# Reshaping a minibinder's interface with FliJ

The starting design was an 86-residue helical minibinder, modelled against the flagellar protein FliJ from Zooshikella. All structures and binding outcomes described here came from computation, not from experiment.

Target sequence: MEMKRSDRLSTVLRVAEVKEAKVAKQFGRLQEQLLYEQKKLEQLLNYETEYQENAKPAAGRPVTVRRLQQMSQFLTQLTQAVHQQQQQVDNINKHCESLRDVWVEAHQHTQTMQQLLDRYRQEEQRQEEKQEQQDADEVNTQQFIRGKQGQ

Starting binder: MERFVARFLRLSKSDRILVLRRLLRKAKSEGNEQAVSLVKTAIRMVKDISSDDSDDPDRFDQKMFFRFIAFLFSSSEAVSEILEEV

Folding the sequences together gives this model.
């Protein structure tokens, strides 16, 4: 059976659908990572706020030099971690934006191919119906001619 | 995360130090210098505590230190495994 134009396009459409699905899966995994890293940032910000609010000197209670050194080291490391985590979130977010653009392009390509396939199938169906009517008319004419000649 | 913090705070002084020493070894093996520094400080803090009383400001600091230490391990699996060994 000869390959129709719609059959060839159907193969191209399936390739486009596989590509779109692959990008969608990559995008979904990256979005999950972004949410995870954003939650980690939220936790760090909460820790930073809680520590700053509760590290106030208690009235009348002396604070040792060791305690001050521990507090300073902790706050310095916590602030650095917040900064580093913010950069990580920003980098992943930029990657998500880039991958979203790739997905949008892949989706639009798939939609275009689907619309074109639909048009080809409609056209081919109309041509097949037209040919079938012509074939039926030809057979009837040949039967009419043979009946008249035999007569 | 808060489940692990609560479990750590319920441990005896000696068990808290044991957990922290195992975390220190893990941090050193992973090359996690920030975690190494913080865990060493946490060990010193726990050793300096004379009491486990609930109103102790050192208890608040231990909570905050352990939360941050657990955060520095990118997987809670390591923290969970070490806590369960004790």
């Amino acid at each position: 059976m000869e390959m129709k134009r719609s059959d060839r396009l159907s193969t191209v459409l399936r390739v486009a659908e596989v590509k779109e699905a692959k990008v969608a899966k990559q995008f979904g995994r990256l979005q999950e990572q972004l949410l995870y890293e954003q939650k980690k940032l939220e936790q760090l910000l909460n820790y930073e706020t809680e520590y700053q609010e509760n590290a106030k000197p208690a009235a009348g209670r002396p604070v040792t030099v060791r305690r001050l050194q521990q507090m300073s080291q902790f706050l310095t490391q916590l602030t650095q971690a917040v900064h580093q985590q913010q950069q990580q979130v920003d980098n992943i977010n930029k990657h998500c934006e880039s991958l979203r653009d790739v997905w949008v392009e892949a989706h639009q390509h798939t939609q275009t191919m689907q619309q074109l396939l639909d048009r080809y199938r409609q056209e081919e169906q109309r041509q097949e119906e037209k040919q079938e009517q012509q074939d039926a008319d030809e057979v009837n004419t040949q039967q009419f001619i043979r009946g008249k000649q035999g007569q | 995360m808060e489940r692990f913090v609560a479990r750590f705070l319920r441990l005896s002084k000696s068990d808290r130090i044991l957990v922290l020493r195992r975390l220190l070894r893990k941090a050193k093996s992973e090359g996690n210098e920030q975690a190494v520094s913080l865990v060493k400080t946490a060990i010193r803090m726990v050793k300096d505590i004379s009491s486990d009383d609930s109103d102790d400001p050192d208890r608040f600091d231990q909570k905050m230190f352990f939360r941050f230490i657990a955060f520095l391990f990118s997987s809670s699996e390591a923290v969970s495994e070490i806590l369960e060994e004790v």

The binder lay against FliJ with its third and fourth helices. Helix 4 was the more hydrophobic: its Phe60, Met64, Phe65, Phe68 and Phe71 covered a surface that included target Leu44, Tyr47, Tyr51, Phe74 and Leu78. Alongside them, binder Lys63 and Arg67 formed salt bridges with target Glu50. Helix 3 was more polar, hydrogen bonding to target Gln73 and Gln77 and pairing its Asp48 with target Arg66.

Each mutant was built on, and compared with, the best design so far, called the template. Swaps always refer to binder positions.

## Helix 4 and the target's tyrosines

The double swap F60A/R67W reduced predicted binding. In the template, binder Phe60 lay on target Glu50, Tyr51 and Asn54, while binder Arg67 rested on Tyr47 and paired with Glu50. Alanine offers little surface and tryptophan no charge, but the mutant could not be placed reliably, so the cause remained uncertain.

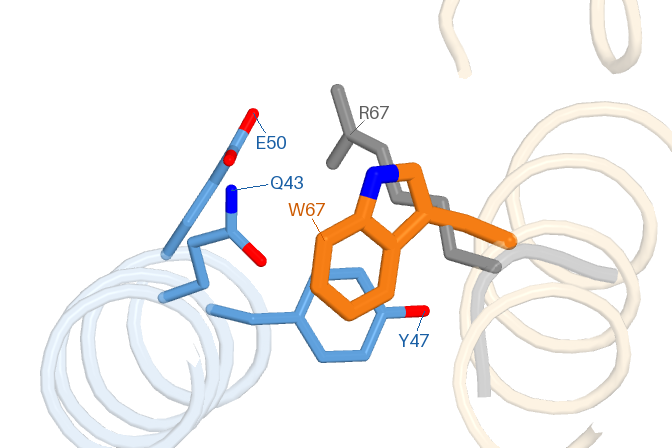
R67W near target Gln43, Tyr47 and Glu50, with the old side chain in gray, the new one in orange and target residues in blue. Dashes in these pictures mark polar contacts in a single prediction; a bond that most other predictions lack is treated as absent in the text.

For M1F/R67E/F71M, the predicted effect was also negative. Binder Met1 had only grazed target Tyr47, and Phe71 had covered target Lys40 and Leu44. A glutamate at binder position 67 might repel target Glu50, though no dependable pose emerged to support that idea.

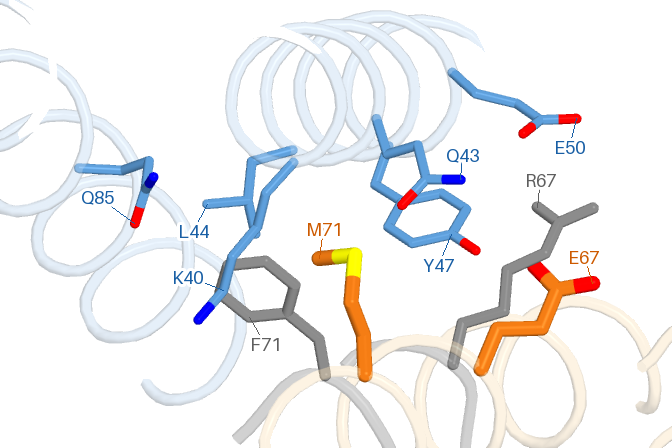
F71M and R67E with target Lys40, Leu44, Tyr47 and Glu50.

L38Y/M64R greatly reduced predicted binding. Binder Leu38 had leaned on target Gln77, and Met64 had nestled among target Tyr47, Glu50, Tyr51 and Phe74. Burying a charge among those rings would plausibly be costly, but the tyrosine could share the blame, and the mutant's placement was unresolved.

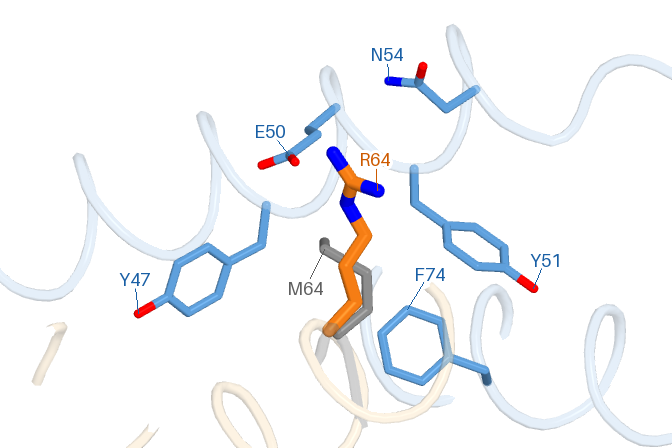
M64R, laid onto the template's pose, among target Tyr47, Glu50, Tyr51 and Phe74.

## Helix 3 and target Arg66

With L38V/D48E, predicted binding improved greatly, and this mutant became the template. Binder Val38 still touched target Gln77. Glu48, one carbon longer than aspartate, kept the salt bridge to target Arg66 and also lay against that residue. Binder Gln34 gained contact with target Ala81 and a hydrogen bond to Gln84, while binder Ser37 lost its bond to Gln73 and added one from its backbone to Gln77. The two swaps may together have let helix 3 settle more favorably.

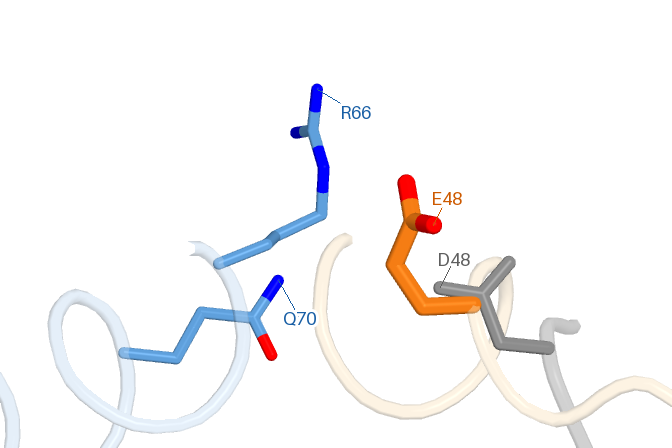
D48E beside target Arg66 and Gln70.

R44H/E48K left predicted binding about unchanged, and the template stayed. Binder His44 lost the hydrogen bond that arginine had made to target Gln73. Lys48 gave up the salt bridge but still lay along target Arg66, which now paired with binder Asp58. That new partner may explain why a charge reversal was tolerated.

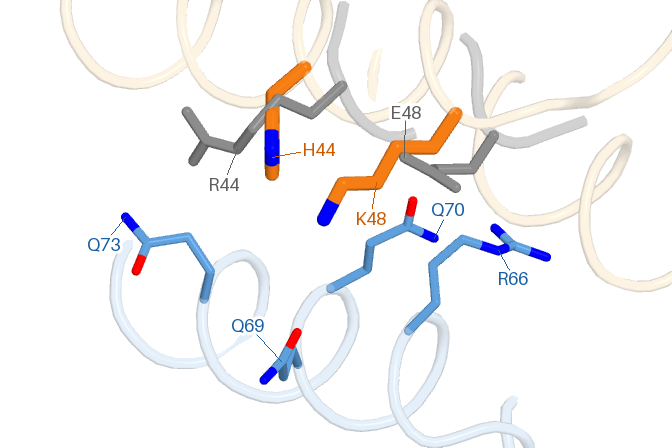
E48K and R44H near target Arg66, Gln70 and Gln73.

## The aromatic face of helix 4 and its neighbors

R67A/F71I had a negative predicted effect. Binder Ala67 still touched target Tyr47 but could not pair with Glu50. Ile71 kept the phenylalanine's contacts with target Lys40, Leu44 and Tyr47 and added Gln43. Touching more residues need not mean fitting better, and both smaller side chains may have covered the surface less well.

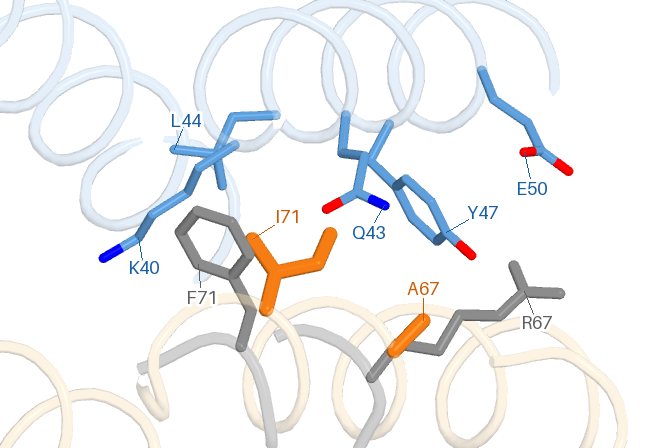
F71I and R67A with target Lys40, Gln43, Leu44, Tyr47 and Glu50.

Predicted binding was sharply reduced by F60A/R67A. Binder Ala60 only brushed target Asn54, leaving Glu50 and Tyr51, and Ala67 again lacked the salt bridge. Helix 3 also lost hydrogen bonds to target Gln77 and Gln84, despite some new contacts. Trimming both side chains at once may have disturbed the seating of the whole binder.

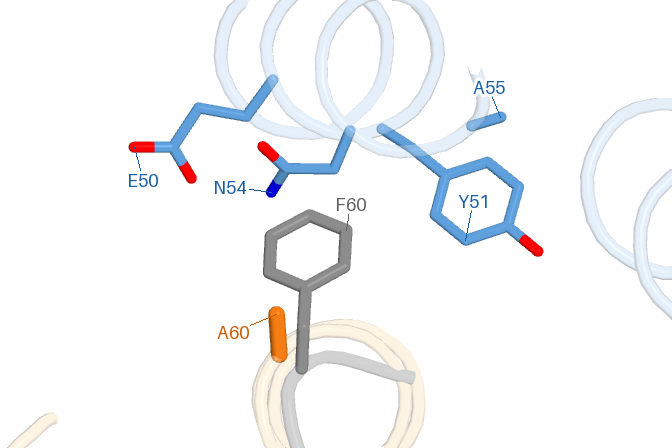
F60A beside target Glu50, Tyr51, Asn54 and Ala55.

The predicted effect of D58E/F65H/F68L was strongly negative, and no trustworthy pose was found. Binder Asp58 had paired with target Arg67, Phe65 had touched target Phe74, and Phe68 had spanned target Leu44, Phe74, Gln77, Leu78 and Ala81. Polar histidine may suit this greasy patch poorly, but its contribution was not isolated.

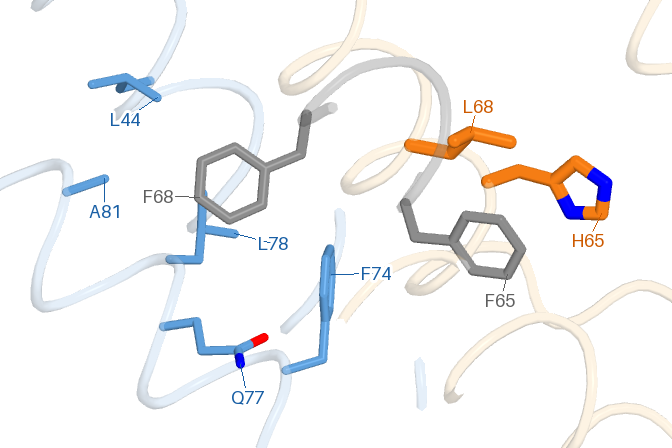
F68L and F65H, laid onto the template's pose, near target Leu44, Phe74 and Leu78.

F60N/F68L reduced predicted binding. Binder Asn60 scarcely reached target Asn54, and Leu68 retained only Phe74 and Leu78 from the broad patch its predecessor had covered. The likely cost was shedding packing at two sites with nothing gained in return.

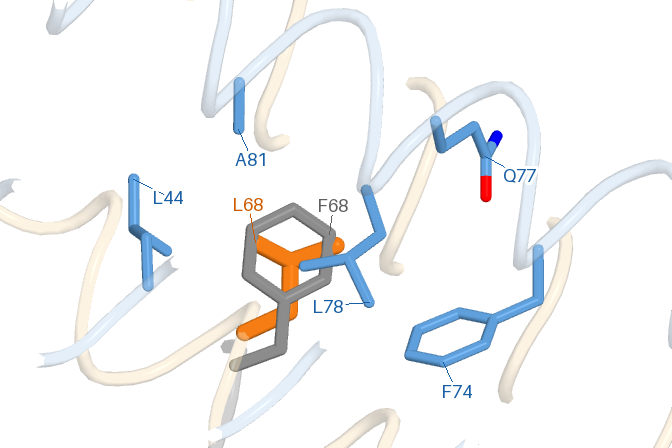
F68L with target Leu44, Phe74, Gln77, Leu78 and Ala81.

A large negative effect was predicted for T41R/R67P. Binder Thr41 had hydrogen bonded to target Gln73 and Gln77, where a long arginine might not fit. Proline cannot pair with target Glu50 and tends to distort a helix. Either could have mattered, since the mutant found no convincing position on FliJ.

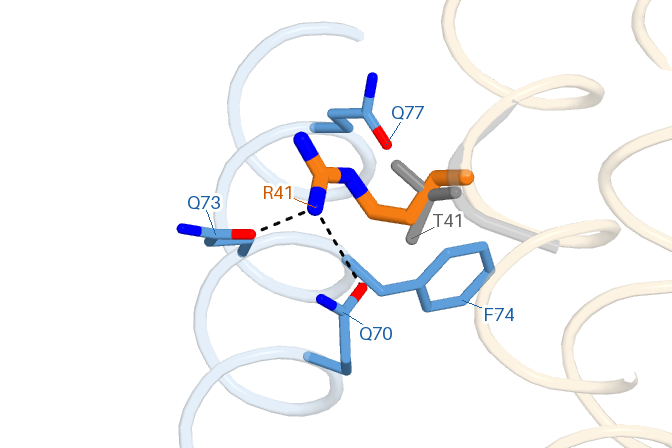
T41R near target Gln70, Gln73, Phe74 and Gln77.

F65M/F71W improved predicted binding and was carried forward as the template. Binder Met65 preserved the contact with target Phe74. Trp71 still covered target Lys40, Leu44 and Tyr47, but it also reached Gln85 and hydrogen bonded to the backbone of Lys40. Tryptophan's wider ring and its NH donor offer a plausible explanation, although methionine may have helped. Elsewhere, binder Phe60 gained target Ala55, while helix 3 lost packing against Ala81 and Gln73.

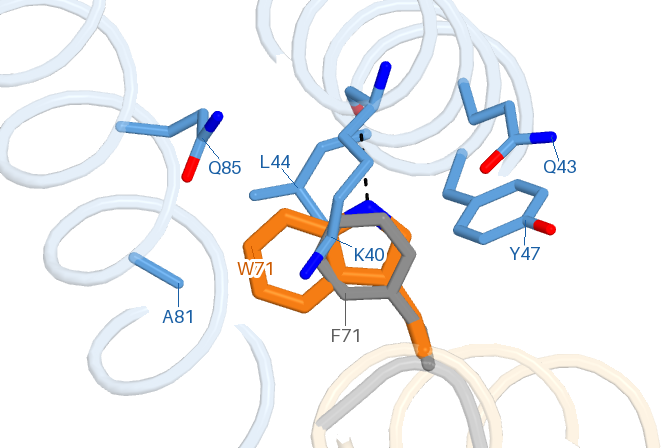
F71W among target Lys40, Leu44, Tyr47 and Gln85.

## Around the start of helix 4

Predicted binding was essentially unchanged by E48Q/D56R/D61N, which was set aside. Binder Gln48 lay on target Arg66 and hydrogen bonded to Gln70, as glutamate had, but without the salt bridge. Position 56 made no lasting contact in either form. Binder Asn61 exchanged a salt bridge with target Arg67 for a hydrogen bond to Tyr51. Neither charge pair appeared essential.

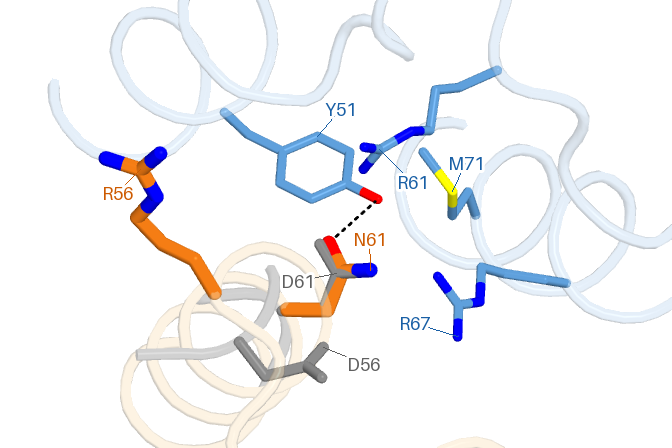
D61N and D56R near target Tyr51, Arg61, Arg67 and Met71.

K63E/F68L/W71L produced a negative predicted effect. Binder Glu63 lost the lysine's pairing with target Glu50, and Leu68 again touched only Phe74 and Leu78. Leu71 stayed around target Lys40 and Leu44, bonding to Lys40 through its own backbone, but no longer reached Gln85. Shrinking two neighboring aromatics probably thinned the packing, and the reversed charge may have added to the loss.

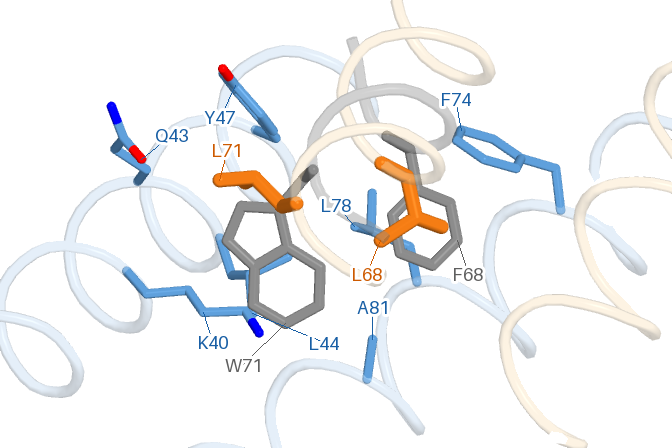
W71L and F68L with target Lys40, Leu44, Tyr47, Phe74 and Leu78.

For P57R/F60M the predicted effect was neutral, so the template was retained. Binder Pro57 had touched target Ala58, whereas Arg57 lay on target Arg67, close to both its positive charge and that of Arg61. Binder Met60 touched only Asn54, and the salt bridges from binder Asp58 and Lys63 disappeared. The contacts did not explain why this cost so little.

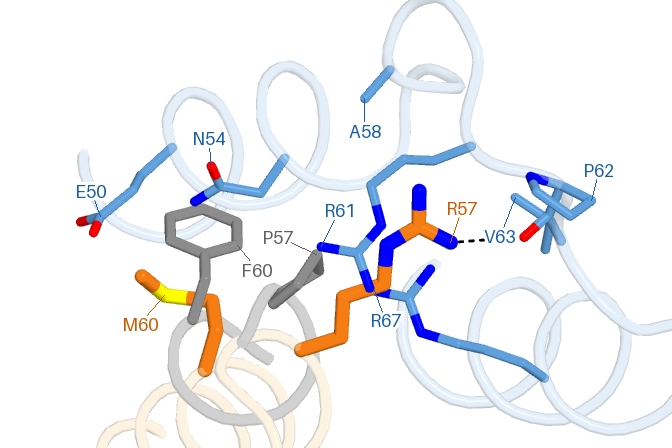
P57R and F60M near target Asn54, Ala58, Arg61 and Arg67.

D58E/F60A/S74G also left predicted binding about unchanged and was not kept. Binder Glu58 preserved the salt bridge to target Arg67, and Gly74, like serine, only skimmed the target. Ala60 made no stable contact at all. The phenylalanine was therefore dispensable in this combination, perhaps because binder Trp71 now steadied the other end of the helix.

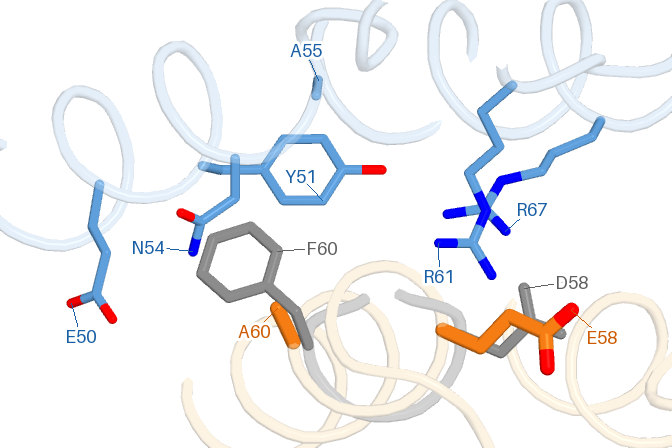
F60A and D58E with target Glu50, Tyr51, Asn54 and Arg67.

## Along helices 3 and 4

M1Q/R67M had no appreciable predicted effect, leaving the template in place. Binder Gln1 lost a marginal contact with target Tyr47. Met67 still rested on that ring but made no salt bridge to Glu50. This suggested that a long side chain over the tyrosine mattered more than its positive charge, at least in this template.

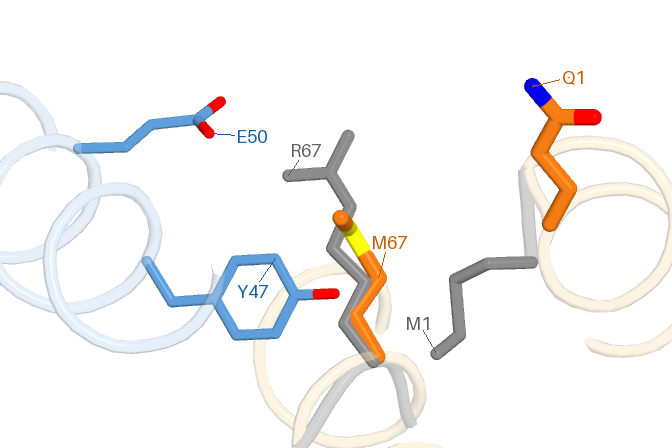
R67M and M1Q beside target Tyr47 and Glu50.

With R67G/W71F, predicted binding was heavily reduced. Binder Gly67 made a backbone hydrogen bond to target Tyr47 but had no side chain to cover it or pair with Glu50. Phe71 touched Gln43 yet lost Tyr47, Gln85 and the hydrogen bond to Lys40. Both swaps withdrew packing from the same tyrosine, and glycine may also have loosened the helix.

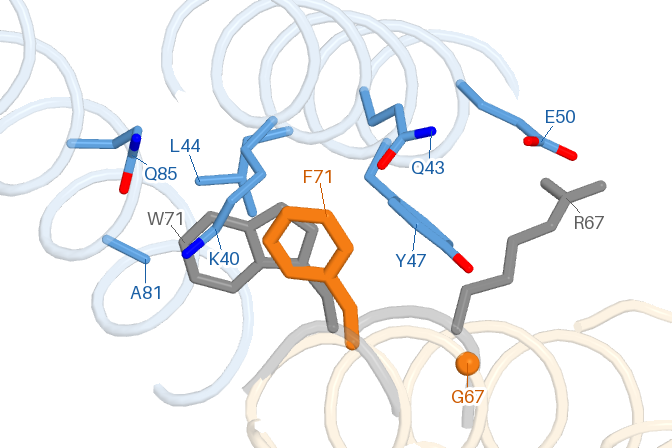
W71F and R67G with target Lys40, Leu44, Tyr47, Glu50 and Gln85.

The predicted effect of M45W/D61I/F68L was positive, making it the new template. Binder Met45 had hardly reached the target, but Trp45 lay on target Arg67, Gln70 and Met71, with a backbone hydrogen bond to Arg67. Binder Ile61 traded its salt bridge for packing on target Tyr51 and Met71, and binder Glu48 took over the pairing with Arg67.

Binder Leu68 held target Phe74, Gln77 and Leu78 but not Leu44 or Ala81. Binder Val38 gained target Phe74, while Trp71 left Tyr47 and Thr41 lost its bond to Gln73. F68L had previously appeared only in mutants with reduced predicted binding, so the new hydrophobic cluster around target Met71 was the likelier source of the gain, though no mutant isolated it.

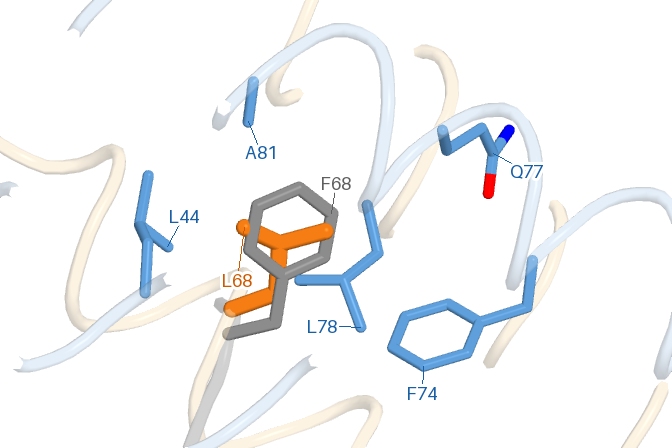
F68L against target Leu44, Phe74, Gln77, Leu78 and Ala81.

## What FliJ wants from a binder

The best design overall carried L38V/M45W/D48E/D61I/F65M/F68L/F71W. Its predicted binding was greatly improved over the start, and its interface was modelled with confidence.

Final binder: MERFVARFLRLSKSDRILVLRRLLRKAKSEGNEQAVSVVKTAIRWVKEISSDDSDDPDRFIQKMMFRLIAWLFSSSEAVSEILEEV

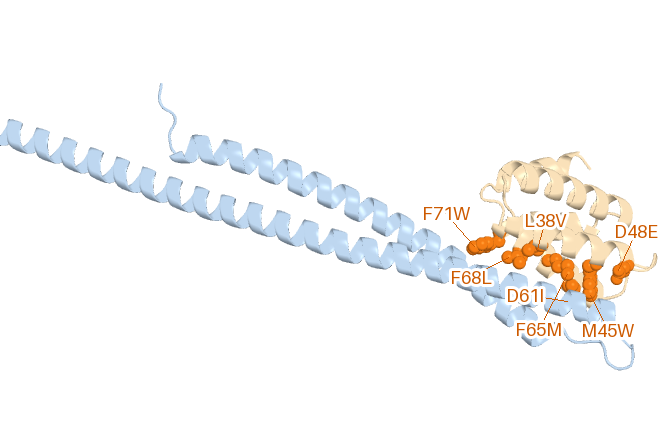
The final complex, with the target in pale blue, the binder in pale orange and side chains that differ from the start as orange spheres.

The predictions favored a continuous hydrophobic face. Binder Met64, Met65 and Leu68 gathered around target Phe74, with Trp45 and Ile61 extending the cover to target Met71. At binder position 71, tryptophan was preferred, apparently for both its breadth and its hydrogen bond to target Lys40. Position 67 seemed to need a long, flexible side chain over target Tyr47, either arginine or methionine. Phe60 supplied broad packing but could be spared in some combinations.

On helix 3, the predictions favored compact Val38 and Thr41 beside target Gln77, and a side chain longer than aspartate at binder position 48, lying along target Arg66. Individual salt bridges were often expendable.

The changes to avoid, each seen only alongside other swaps, were arginine at binder positions 41 or 64, tyrosine at 38, histidine at 65, and alanine, glycine, proline, glutamate or tryptophan at 67. The predictions also disfavored shrinking position 71, or trimming two of helix 4's large side chains without adding packing elsewhere.